Q: The target is PurS, a subunit of bacterial phosphoribosylformylglycinamidine synthase, with this sequence: MKVRVHVQRRPGIADPEGSTTAQALRSLGFDGVQEVSIGRAIDVEVATDDAGSALDQVEAMCKQLLTNPVLEDFDLEVLA

The starting binder is a nanobody: QVQLVESGGGLVQAGGSLRLSCAASRRTFRILETAWFRQAPGKEREFVAKIRSNGGTTTYGDSVKGRFTISRDKGKNTVYLQMDSLKPEDTAVYYCAASLTYSSRPDYINPDYWGQGTQVTVSS

This is the structural model for those sequences.
């Protein structure tokens, strides 16, 4: 079963990559850019046919390794 | 398309109880979180409670913790909100919302579907 992890910075946490990208876009003439937020997606394949088991395992992986618990939030999605 | 239908709203005296239901219109194997929100006239929509479809993990907003219980019916696509010890400040339109994702954020859902709402009125 395949689970997609969407990782993003927590609200209120600085996103230096996003801020730098927004400044660069404005320098290129995209003057209407207000905010750029940059995250990542991680696809994890788990050897189970139970979606709840897959989600529980991937959530544990996120808390222990795949994300920074101080700076980031994550959302999990079951893929086909 | 999934449609969410709330029911069970009504008028109740302070100290009373109501149970709200949120039924999905079709089998919803991809719905991972279901939540209740409420909105009183002139106020922002407020998170009330959330339940995960698997494992049944629940989260509650501070204003309802200890008085409200969210639960799921096994084998049915229905989520319930049991509201006990109701107060006049609980008066609001209550909305059901559903998400295709698990969120790591407490008191949050990334909603993909919303219900139409059901009115709850608590008289003093």

Where does it sit?

A: Against a helix and a neighbouring strand. All structures and binding outcomes here are computed, not measured. Numbering is sequential along each chain, with no antibody scheme.

In the binder's CDR3, Y102 and S104 pair backbones with target strand residues L76 and F74, while S103 and R105 engage target D75 and D73. Binder L32 in CDR1, with R52 and N54 in CDR2, meets the helix. Each candidate adds substitutions to the baseline, the best binder so far.

Q: Do L32N, L100Y and S103G make it bind better?

A: No, predicted binding is far worse. L32 rests against target L55, S103 hydrogen-bonds to target D75, and L100 only grazes the strand. The candidate has no reliable placement, plausibly because it gives up both hydrophobic packing and a hydroxyl.

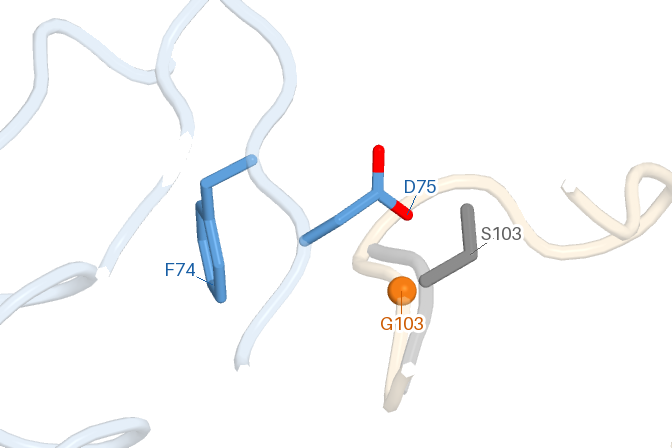
S103G near target F74 and D75, with the old side chain gray, the new orange and target residues blue. Each close-up shows one of several predicted models, with close polar atoms joined by dashes; the discussion ignores those that don't recur across predictions.

Q: How do R30Q, L100A and R105S alter recognition?

A: Predicted recognition worsens sharply. R30 in CDR1 hydrogen-bonds to the backbone of target V78, and R105 forms a salt bridge with target D73. No clear binding mode remains; removing positive charge beside an acidic strand may contribute.

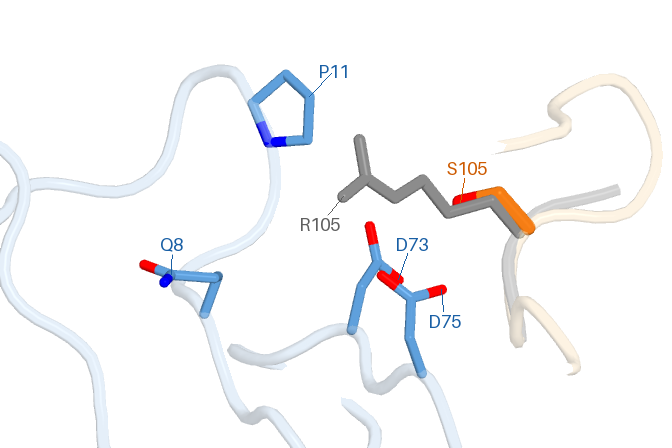
R105S near target Q8, D73 and D75.

Q: Any binding benefit from S104I and R105H?

A: None, they are a major predicted liability, leaving the new contacts uncertain. Branched isoleucine may crowd serine's place against target F74, while mostly neutral histidine is a poorer partner for target D73.

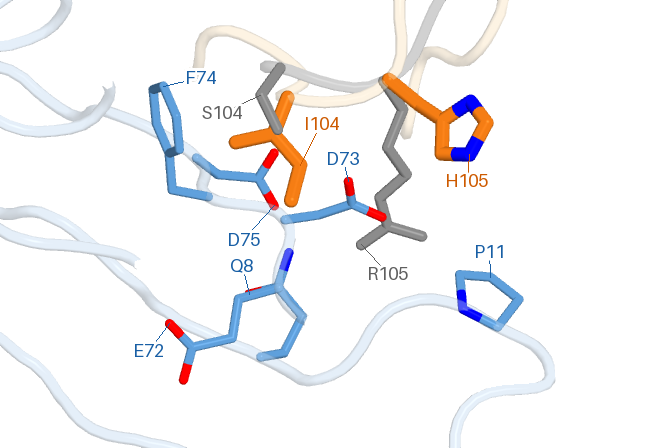
S104I and R105H, overlaid on the baseline pose, near target D73 and F74.

Q: Do Y102K and S104A improve binding?

A: No, modelled binding drops steeply, with no dependable pose. Lysine puts a charge where tyrosine lies against target L55 and L76, and alanine lacks the hydroxyl that bonds to the backbone of target F74. Either could matter.

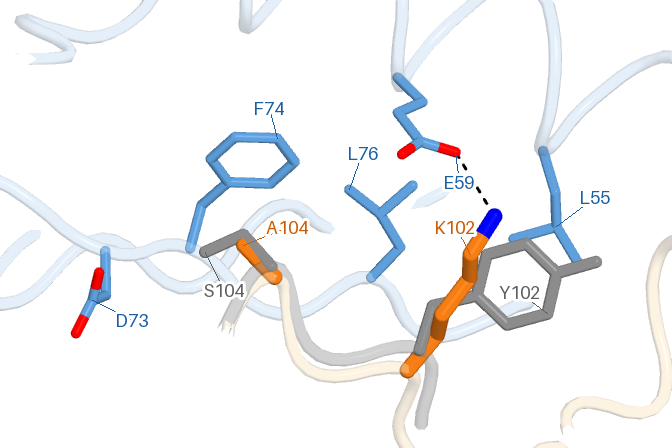
Y102K and S104A near target L55, F74 and L76.

Q: What do T101Y, S103Y and S104N do to recognition?

A: It is predicted to worsen greatly. T101 in CDR3 merely brushes the target strand, whereas both serines hydrogen-bond to it. Larger replacements might disturb that close fit, though the candidate's contacts are unresolved.

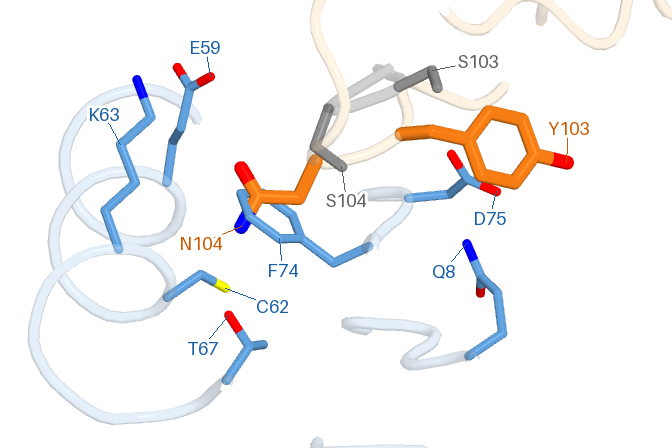
S104N and S103Y, overlaid on the baseline pose, near target K63, F74 and D75.

Q: Any benefit from N54F with T101Y?

A: Yes, a large predicted benefit, and this becomes the baseline. F54 trades asparagine's hydrogen bond to the backbone of target G52 for packing across target A51, G52 and L55. Y101 lies against target H6, D75 and E77, and binder N110 gains a hydrogen bond to that same D75. Both rings plausibly help by covering more surface, but their shares cannot be separated.

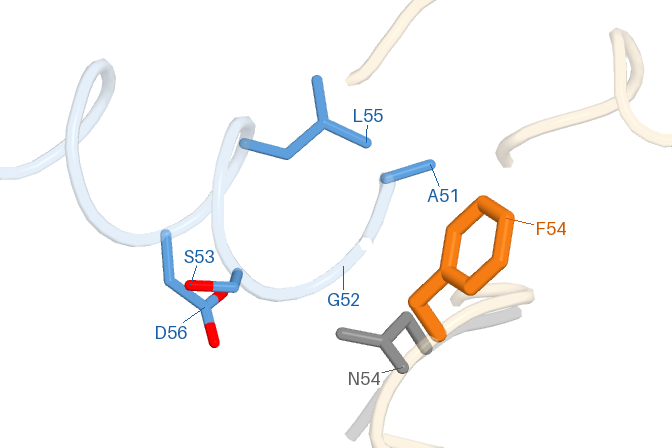
N54F near target A51, G52 and L55.

Q: Does it bind better with R52L and S103R?

A: No, it is expected to bind far worse, and finds no convincing position. Leucine cannot keep R52's salt bridge to target E59, and arginine may be too long to replace serine beside target D75, despite its complementary charge.

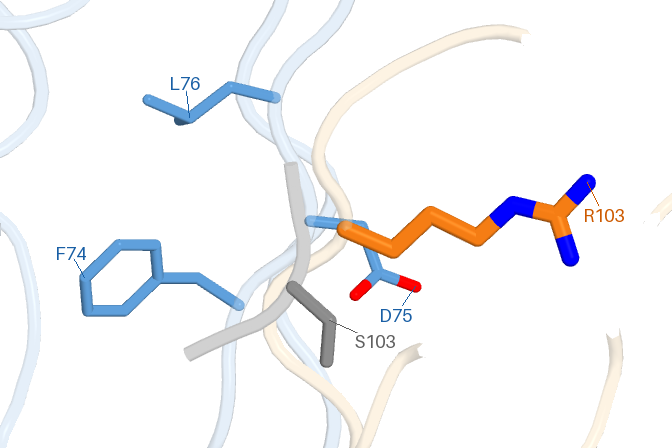
S103R, overlaid on the baseline pose, near target F74, D75 and L76.

Q: How do Y101V, S104F and R105M affect recognition?

A: Computed recognition deteriorates badly. They remove the ring against target H6, the hydroxyl at target F74 and the charge near target D73. Without a trustworthy pose, the blame cannot be divided.

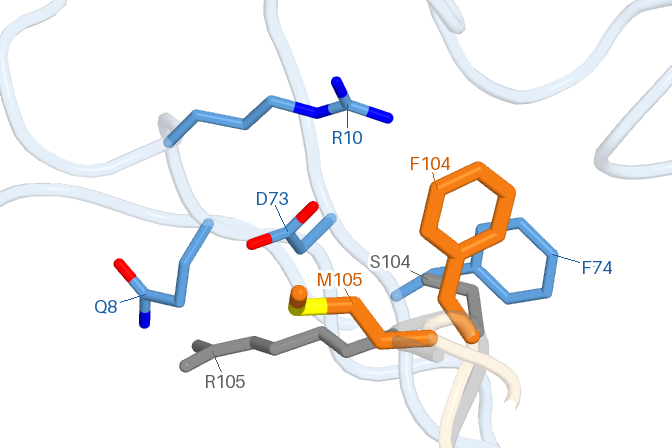
S104F and R105M near target D73 and F74.

Q: Any gain from S103G and S104R?

A: None, the predicted cost is large and the placement unclear. Both hydroxyls that bond to the target strand disappear. Glycine may also loosen the loop, while arginine may crowd target F74.

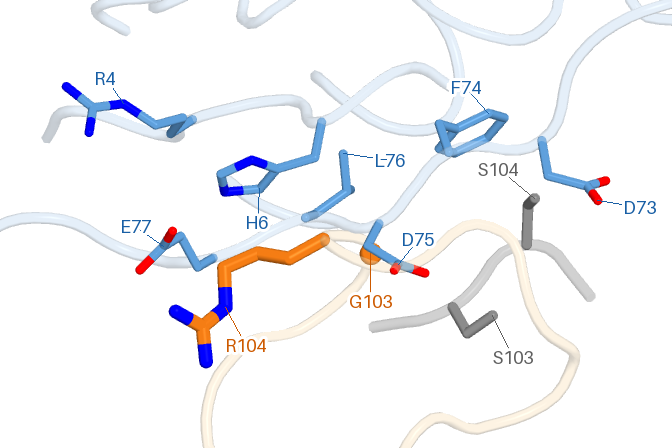
S104R and S103G, overlaid on the baseline pose, near target D73, F74 and D75.

Q: Do L32S, L100D and R105S strengthen binding?

A: No, predicted binding falls heavily, with no settled arrangement. Serines probably weaken the packing against target L55 and D73. Adding aspartate while removing arginine also makes CDR3 more negative, which may repel the acidic strand.

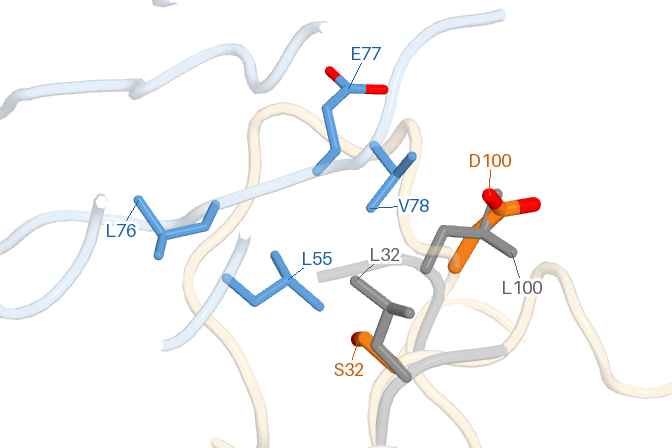
L32S and L100D, overlaid on the baseline pose, near target L55, L76 and E77.

Q: How does recognition change with L32F, F54W and S103T?

A: It becomes much worse in the prediction. Each keeps its general chemistry but grows, at target L55, G52 and D75 respectively. That suggests limited room somewhere, although no reliable structure shows where.

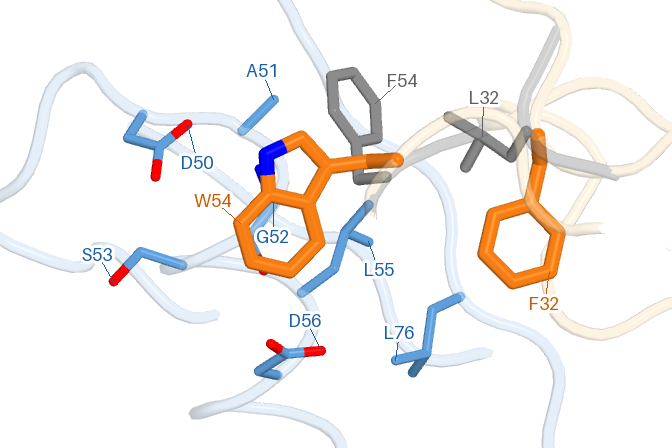
F54W and L32F, overlaid on the baseline pose, near target A51, G52 and L55.

Q: Any benefit from E33V, T57R and Y102I?

A: Yes, a predicted benefit, and all three enter the baseline. Position 57 in CDR2, previously without a stable contact, now forms a salt bridge with target E59, albeit near the positive target K63. I102 keeps the packing against target L55 and backbone bond to target L76, but loses the packing on L76. Binder F54 also loses its contact with L55. Position 33 in CDR1 has no lasting contact either way. The added salt bridge may outweigh these losses, but no candidate isolates it.

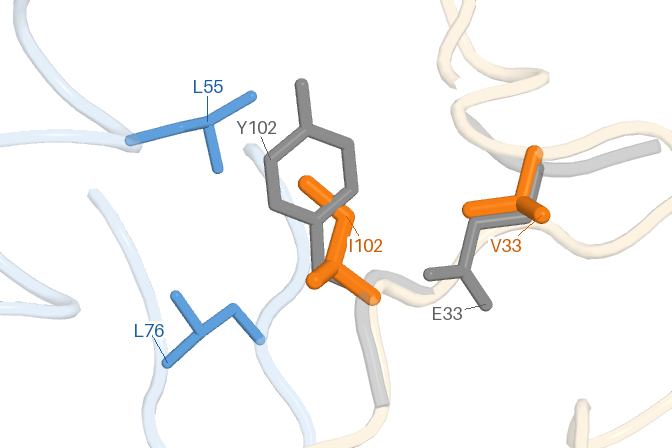
Y102I and E33V with target L55 and L76.

Q: Is binding better with R57Q, S103P and S104L?

A: No, it is predicted to be far weaker, with no clear docking position. Glutamine surrenders the salt bridge to target E59, both serine hydroxyls go, and proline may distort the backbone pairing.

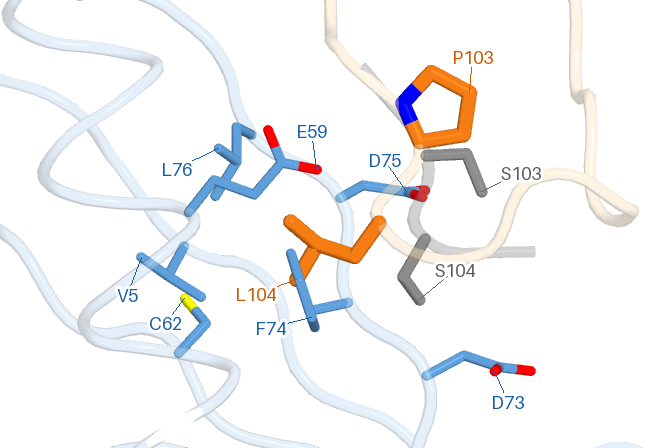
S104L and S103P, overlaid on the baseline pose, near target F74, D75 and L76.

Q: How do R30S and L100P alter recognition?

A: Predicted recognition is about unchanged, so the baseline stays. R30 has no persistent contact in this baseline, and neither does serine. Proline, like leucine, only skims target L76 and E77, so both positions look peripheral.

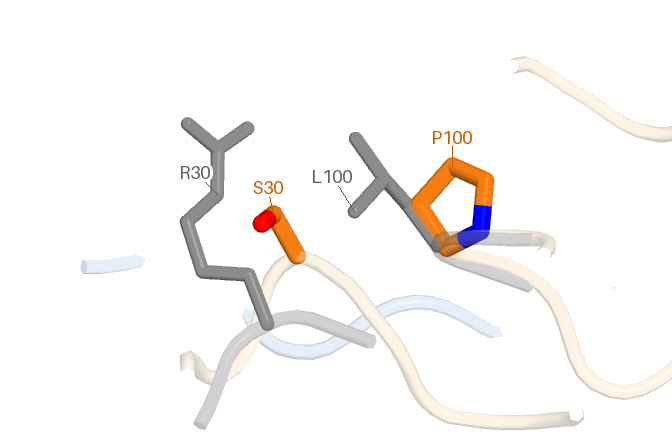
L100P and R30S, with no target residue close enough to draw.

Q: Any advantage from I102S and S103W?

A: None, they are a severe predicted liability, without a credible pose. Serine offers little hydrophobic surface to target L55, and tryptophan may not fit where S103 bonds to target D75.

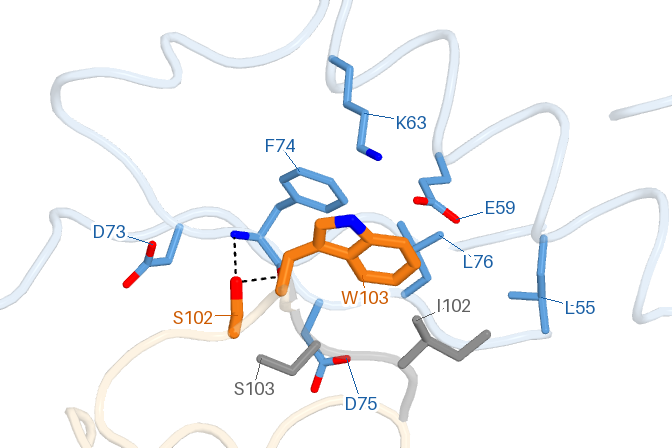
S103W and I102S near target L55, D75 and L76.

Q: Do T34M, G56R and I109V help binding?

A: No, computed binding is far worse. These positions, in CDR1, CDR2 and CDR3 respectively, make no consistent target contact, and the candidate cannot be placed reliably. The contacts don't explain this result; altered loop shape is one possibility.

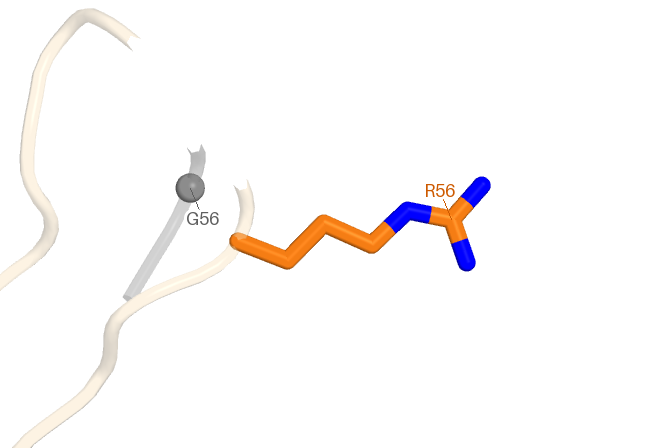
G56R, overlaid on the baseline pose, with no target residue close enough to draw.

Q: What happens to recognition with F54A and R105V?

A: It worsens in the prediction. Alanine hardly reaches target A51 and G52, which phenylalanine covers. Valine still lies against target D73, as R105 does in this baseline without its earlier salt bridge. Binder R52 and R57 gain salt bridges to target D56, apparently too little to offset the lost ring and charge.

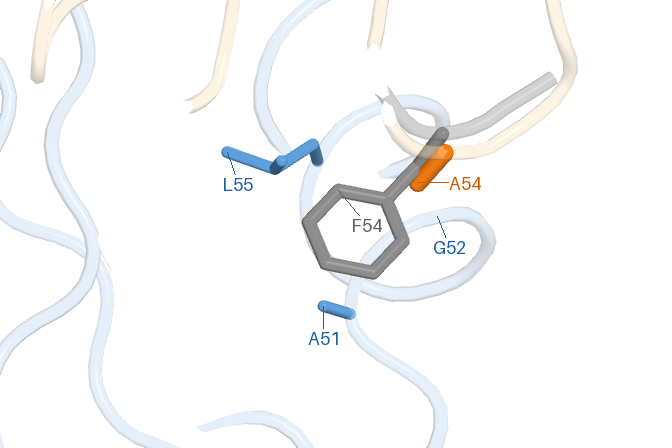
F54A near target A51, G52 and L55.

Q: Which design is best overall?

A: The one carrying E33V, N54F, T57R, T101Y and Y102I. It is predicted to bind far better than the start, with moderate confidence in its interface. Its sequence is: QVQLVESGGGLVQAGGSLRLSCAASRRTFRILVTAWFRQAPGKEREFVAKIRSFGGRTTYGDSVKGRFTISRDKGKNTVYLQMDSLKPEDTAVYYCAASLYISSRPDYINPDYWGQGTQVTVSS

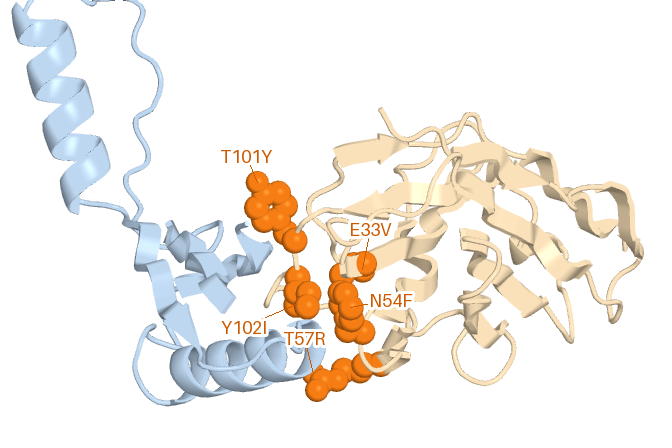
The final complex, with the target pale blue, the binder pale orange and side chains that differ from the start as orange spheres.

Q: What does this target want from a binder?

A: Along the strand, the predictions favor backbone pairing from binder positions 102 and 104 to target L76 and F74. They favor tyrosine at 101 over target H6 and its strand neighbours, a hydrophobic residue at 102 against target L55, serines at 103 and 104, and arginine at 105 beside target D73.

On the helix, they favor binder L32 against target L55, F54 over target A51 and G52, and arginines at 52 and 57 facing target E59. Binder positions 30 and 100 appear more tolerant.

They disfavor replacing either serine, putting polar residues at 32 or 102, and removing the arginines that face acidic target residues. Even positions outside the interface may be sensitive. Because the substitutions always come in groups, each preference remains an inference.